The target was a bacterial serine acetyltransferase. The site lay across its loops and short strands, a surface that mixed aromatic, aliphatic and polar side chains. The binder was a 63-residue minibinder that met it with two helices.

Target sequence: MAEYKIHPTAVVDDNVEIGKGSSVWHFSHIQPGAKIGEKCTLGQNVNVANNVVIGNFCKIQNNVSIYEGVTLEDYVFCGPSMVFTNILLPKCKYPQRGAEFYINTLVKEGASIGANATIVCGITVGKHCLIGAGAVVVKDVPDYALVVGNPGRIIGWVSEAGTRLEFDQNEIAHCSKSEKSYKMENGIVKEIN

Starting binder: GKLSPEKLEEFQEYKEEYEEMVQDEEEMYEAVGGNNPEQKRLFEQAMKQMEREFQEEAKEYFS

Predicted structure:
């Protein structure tokens, strides 16, 4: 497998790990201690803060900053200009400095975050969920949920392949694109095959 | 000439990754559903910005 590629205008600091097949494009900055998995694509002007862990097969589009406290699992998509935060109540006159003030955010495998969406820190973004463009997400997102709006609200469910799920009388939905089925129980969606 | 084989290969990789990202955004927009004017506007704005950014860097390969 080929090594990773770094565009000459990007800056990669000491003590960074980048997996094979990953690309880092124009003007991006990867800070010390960051770990980026295999076959990721980081677009232009992407910032990866100290000690951030990004899994494999992630796509981070232009103008995204991934602050310390944020963790991305495998196959996460971050749309252009989407926003993470890591301090819930920042105040310039009363500074909160140091990693002990950073509020954690976990983005689970396969989640897709649309352009210009905002993820308020301290939540879990569920696996294979889809967050629409411009959404402002202020609470946990269930697995497979489709969320839009400000504040974010669930308007449906999607398969891991991004296809809208329609549940039948037995609360089962089938996605022909991935050939997998899903079951809804008490507001929770799970893959069953 | 001005565009070496290495630069041409780099540009093709850049272009392919850009096109994949555009396709990913289109698929996300379609999943929200077609009758959402706010999502259409936001999607179109994001795509126009990505295209401007791509074209700006693309021309540096051929200048």
């Amino acid at each position: 497998m080929a090594e990773y590629k770094i565009h000459p205008t990007a800056v990669v600091d000491d003590n960074v790990e980048i997996g094979k097949g990953s690309s880092v494009w124009h003007f991006s900055h990867i800070q010390p201690g960051a770990k980026i998995g295999e076959k990721c694509t980081l677009g232009q002007n992407v910032n990866v803060a100290n000690n951030v862990v990004i899994g494999n097969f992630c796509k981070i589009q232009n103008n995204v900053s991934i602050y310390e406290g944020v963790t991305l699992e495998d196959y996460v998509f971050c749309g252009p200009s989407m926003v993470f935060t890591n301090i819930l109540l920042p105040k310039c006159k009363y500074p909160q400095r140091g990693a002990e003030f950073y509020i954690n955010t976990l983005v689970k495998e396969g989640a897709s975050i649309g352009a210009n969406a905002t993820i308020v820190c301290g939540i879990t973004v569920g696996k294979h969920c889809l967050i629409g463009a411009g959404a402002v997400v202020v609470k946990d997102v269930p697995d497979y949920a489709l969320v839009v709006g400000n504040p974010g609200r669930i308007i449906g469910w999607v398969s891991e392949a991004g296809t809208r799920l329609e549940f039948d009388q037995n609360e089962i939905a089938h996605c022909s694109k991935s050939e997998k089925s899903y079951k809804m129980e008490n507001g929770i969606v799970k893959e069953i095959n | 000439g001005k565009l070496s084989p290495e630069k041409l290969e780099e540009f093709q990789e850049y272009k392919e990754e850009y096109e994949e990202m555009v396709q990913d955004e289109e698929e996300m927009y379609e999943a929200v559903g077609g009758n959402n004017p706010e999502q259409k506007r936001l999607f179109e704005q994001a795509m126009k910005q990505m295209e401007r950014e791509f074209q700006e860097e693309a021309k540096e390969y051929f200048s």

Every structure and outcome described here was computed, and none was measured. Each variant was made from, and compared with, the best design up to that point, called the working design.

## Variant 1: A31→S and E53→Y

Binder A31, in helix 1, made a backbone hydrogen bond to target R164. Binder E53, in helix 2, hydrogen-bonded to target N62 and N63 and the backbone-linked partner Q44. The variant was far less likely to bind, by the model, and was dropped. It could not be placed reliably on the target, and the blame could not be divided between the substitutions.

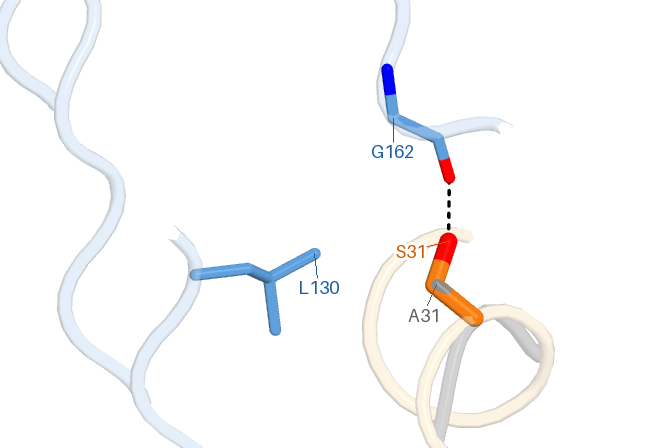
A31→S beside target L130 and G162, with the old side chain gray, the new one orange and target residues blue. The close-ups each come from a single predicted structure, whose polar contacts are dashed; the text follows the consensus of the predictions, so the two can differ.

## Variant 2: E57→I

Binder E57, in helix 2, rested against target H26 and F27. Computed binding went up, and this became the working design. Isoleucine kept those contacts and reached target Q44, while binder Y61 gained a hydrogen bond to target H26. A nonpolar side chain probably suited the aromatic rings better than a carboxylate, which is costly to shield from water.

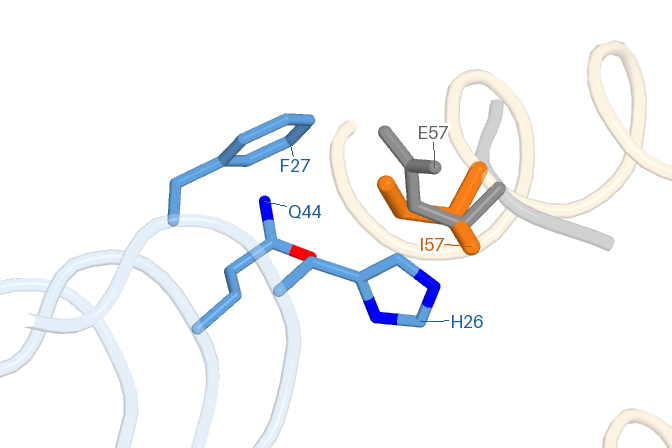
E57→I with target H26, F27 and Q44.

## Variant 3: E53→I and I57→L

Binder E53 hydrogen-bonded to target N62 and N63, and binder I57 lay against target H26, F27 and Q44. The predicted effect was strongly negative, so neither substitution was kept. No dependable binding arrangement emerged. Losing the glutamate's hydrogen bonds was a plausible cause, although leucine's different shape may also have mattered.

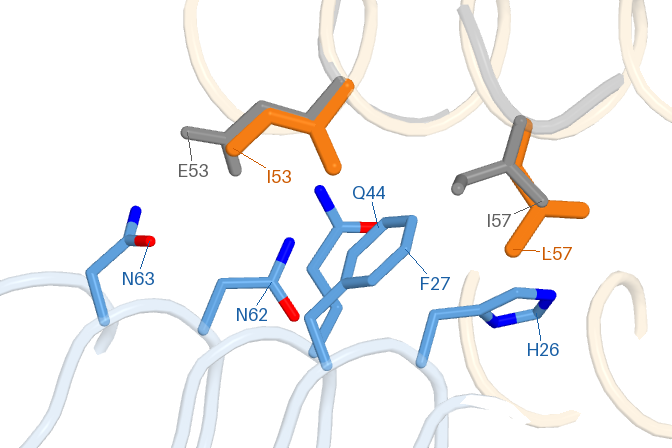
E53→I and I57→L, overlaid on the earlier design's pose, with target H26, F27, Q44, N62 and N63.

## Variant 4: E20→S

Binder E20, in helix 1, formed a salt bridge with target K59. Predicted binding was essentially unchanged, and E20 stayed. Serine hydrogen-bonded to the same lysine, suggesting that a neutral polar partner was enough here.

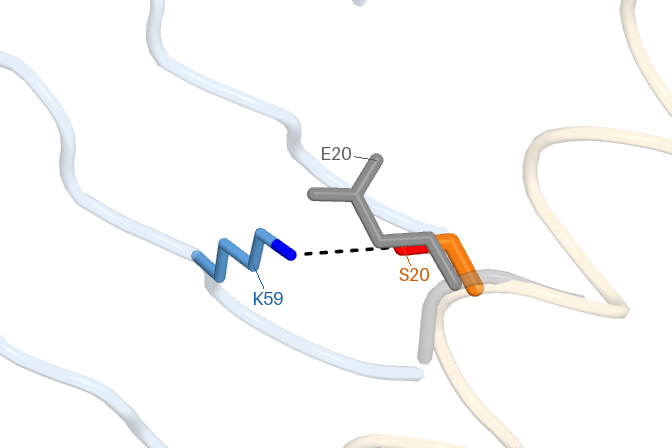
E20→S with target K59.

## Variant 5: E53→L

This time binder E53, the partner of target N62 and N63, was replaced alone. Computed binding fell sharply, and the variant was discarded. Leucine sat against target Q44 and N62 but could not accept hydrogen bonds from the asparagine amides. Nonpolar contact apparently did not compensate for leaving those groups unpaired.

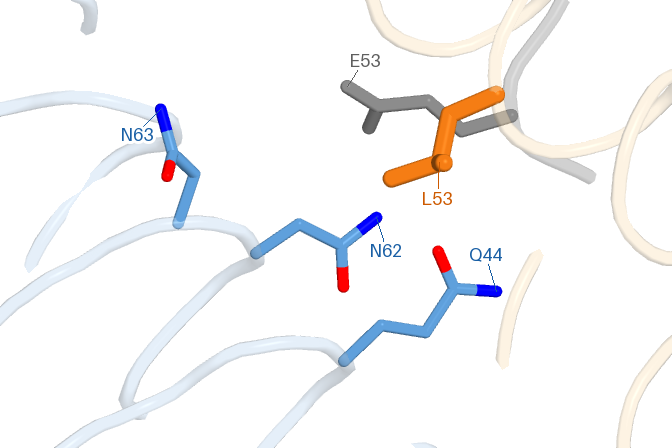
E53→L with target Q44, N62 and N63.

## Variant 6: A31→E

Binder A31 only grazed target L130, L146, G162 and R164. The variant was expected to be a weaker binder and was not retained. Glutamate leaned on target G162 without forming a salt bridge to R164, and binder V32 lost its backbone hydrogen bond to that arginine. The larger, charged side chain may have disturbed the local fit.

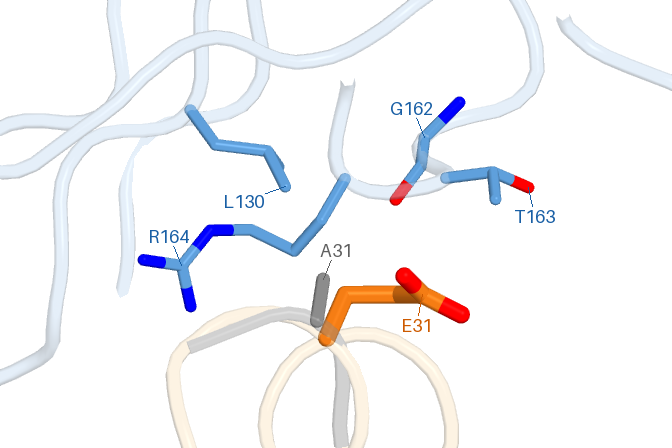
A31→E with target L130, G162, T163 and R164.

## Variant 7: E17→M and M50→L

Binder E17, in helix 1, contacted target W25 and hydrogen-bonded to T41. Binder M50, in helix 2, touched target Q61 and P80. Predicted binding was improved, and both substitutions entered the working design.

M17 lay against target W25 alone, and L50 met target N62 and P80. Binder M21 also reached target N62, while binder Y61 lost its bond to target H26. Methionine may have suited the tryptophan ring, or leucine the proline, but their contributions were not separated.

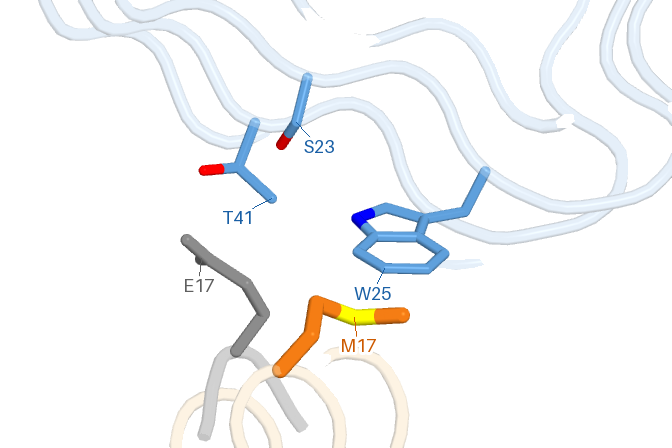
E17→M with target S23, W25 and T41.

## Variant 8: M28→R and E53→R

Binder M28, in helix 1, nestled against target F77, S112 and L130, while binder E53 bonded to target N62 and N63. By the model, binding became much less likely, and the pair was rejected.

R28 touched target F77, G114 and L130 and hydrogen-bonded to S112. R53 bonded to target Q44 instead of the asparagines, and binder Q39, L50 and I57 each lost contact with part of the site. The result fitted a need for glutamate at binder position 53, though R28 could have contributed.

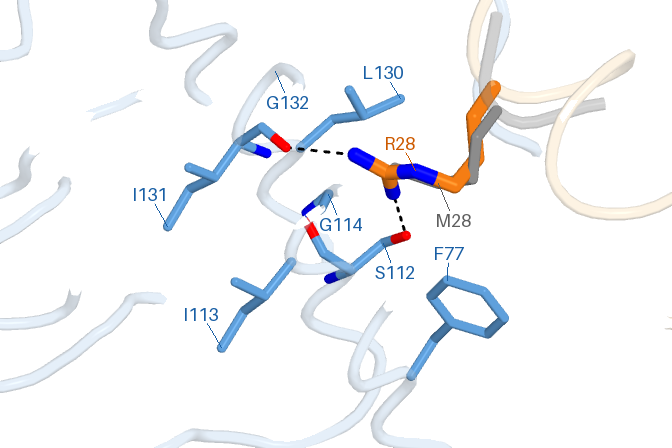
M28→R amid target F77, S112, I113, G114, L130, I131 and G132.

## Variant 9: E13→M

Binder E13, in helix 1, made a salt bridge with target K5 and touched W25. The predicted effect was neutral, leaving the working design as it was. Methionine lay against both residues, and binder E10 took up a salt bridge with target K5, perhaps offsetting the loss.

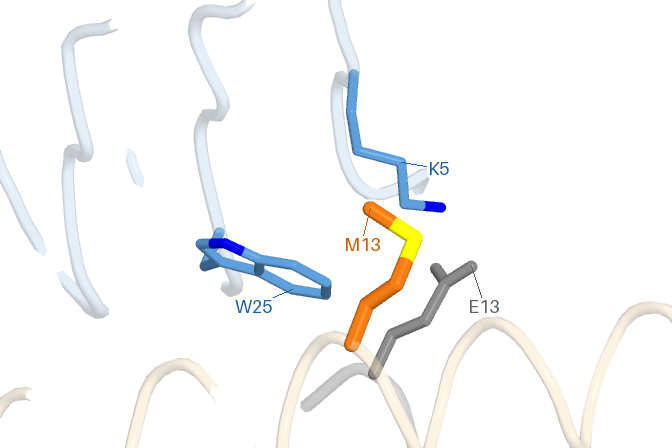
E13→M with target K5 and W25.

## Variant 10: Q39→R

Binder Q39, in helix 2, lay against target G132 and A133 and hydrogen-bonded to the backbone of A133. Computed binding went down, so glutamine was kept. Arginine gave up these contacts and touched target V148 instead. Glutamine's shorter reach and neutral amide probably matched the exposed backbone better.

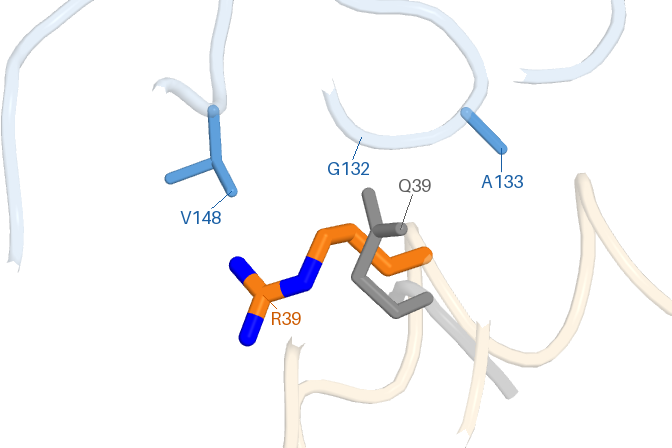
Q39→R with target G132, A133 and V148.

## Variant 11: E53→F

Binder E53, still bonded to target N62 and N63, was exchanged for an aromatic residue. Predicted binding was greatly reduced, and E53 remained. Like leucine, phenylalanine rested on target Q44 and N62 without hydrogen bonding, and binder L50 lost contact with N62. These amides seemed to need a hydrogen-bond acceptor more than a nonpolar cover.

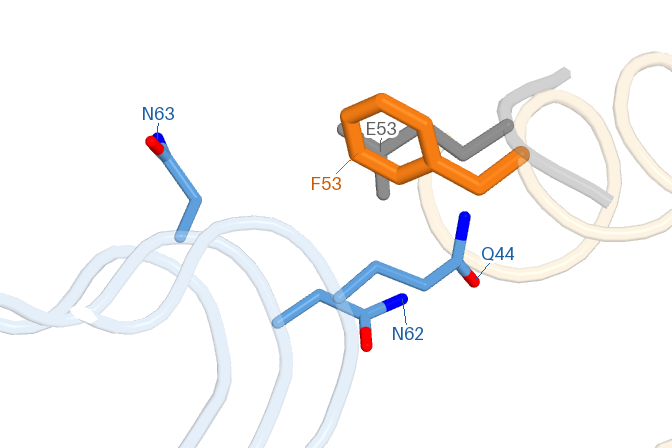
E53→F with target Q44, N62 and N63.

## Variant 12: Y14→T

Binder Y14, in helix 1, contacted target W25 and H26 and hydrogen-bonded to Q44. The variant was about as likely to bind, by the model, and was not adopted. Threonine touched only target H26, and binder L50 parted from target N62. However, binder Y18 gained hydrogen bonds to target Q44 and N62, as did binder D24 to target Q61, which may have balanced the losses.

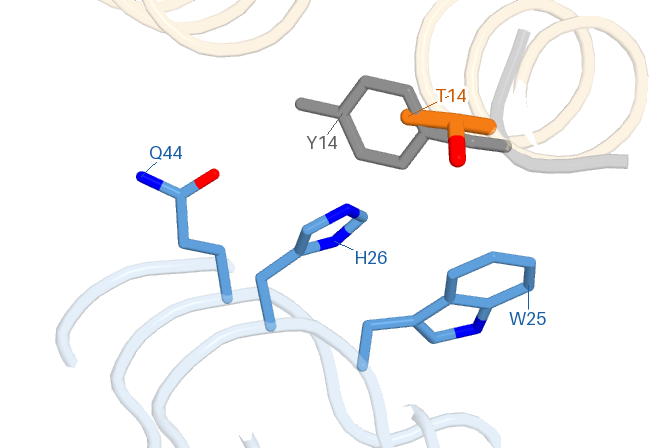
Y14→T with target W25, H26 and Q44.

## Variant 13: M28→Q

Binder M28 sat against target F77, S112 and L130. Computed binding held steady, and methionine stayed. Glutamine still touched target F77 and L130 and hydrogen-bonded to S112 and the backbone of I131. Binder V32 gained contact with target L130 and L146, and binder M21 a backbone hydrogen bond with target Q61. The new bonds may have just repaid the cost of burying an amide.

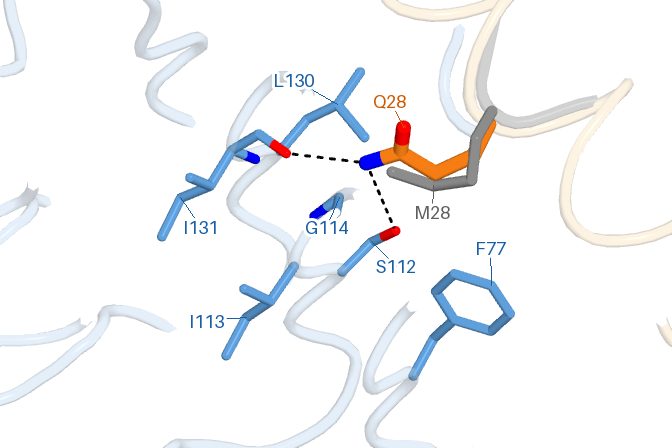
M28→Q amid target F77, S112, I113, G114, L130 and I131.

## Variant 14: E13→L

Binder E13 paired with target K5 and touched W25. Predicted binding was much the same, so leucine was not carried forward. It contacted both residues, while binder Y61 regained its bond to target H26 and binder L50 lost contact with target N62. As with methionine, this position's charge appeared dispensable.

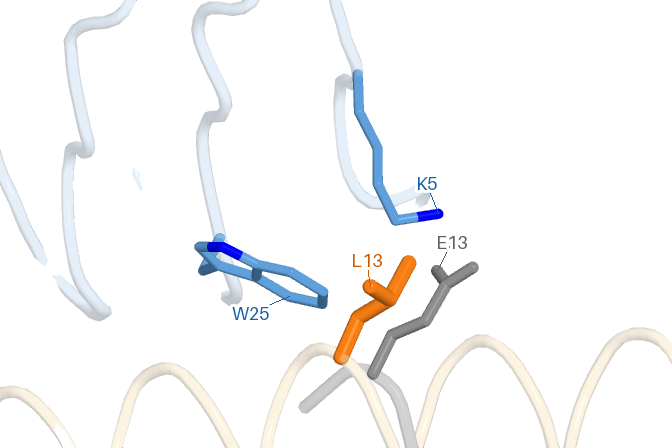
E13→L with target K5 and W25.

## Variant 15: M21→Q

Binder M21, in helix 1, rested against target Q61 and N62. The variant was expected to be a stronger binder and became the working design. Glutamine hydrogen-bonded to both residues, and binder D24 gained a bond to target Q61, although binder L50 no longer touched target N62. An amide both donates and accepts hydrogen bonds, so it probably satisfied groups that methionine had merely covered.

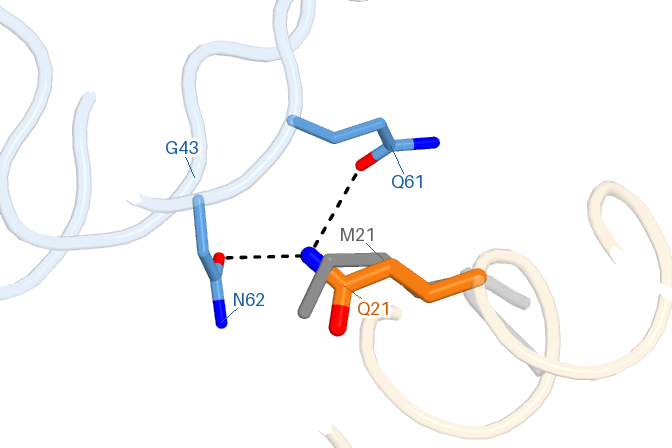
M21→Q with target G43, Q61 and N62.

## What the target wanted

Variant 15 was the best design overall, carrying E17→M, M21→Q, M50→L and E57→I. Its interface was modelled with confidence, and it was predicted to be far more likely to bind than the starting design.

Final binder: GKLSPEKLEEFQEYKEMYEEQVQDEEEMYEAVGGNNPEQKRLFEQAMKQLEREFQEIAKEYFS

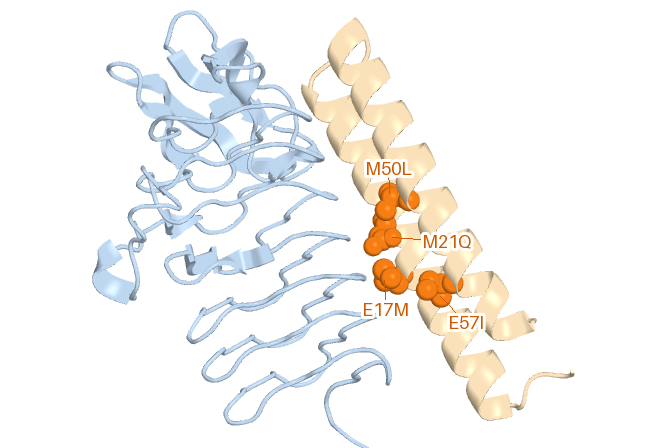
The final complex, with the target pale blue, the binder pale orange and side chains that differ from the start as orange spheres.

The predictions favored hydrogen-bonding side chains where the target offered amides or backbone: binder E53 for target N62 and N63, binder Q21 for target Q61 and N62, and binder Q39 for target A133. Against rings they favored nonpolar residues, namely binder I57 on target H26 and F27 and, tested only together, binder M17 on target W25 and binder L50 on target P80.

Other binder positions were more forgiving, individually tolerating methionine or leucine at 13, threonine at 14, serine at 20 and glutamine at 28. The predictions argued against glutamate at binder position 31, arginine at 39 and, above all, replacing E53: every variant that did so suffered a large drop in computed binding.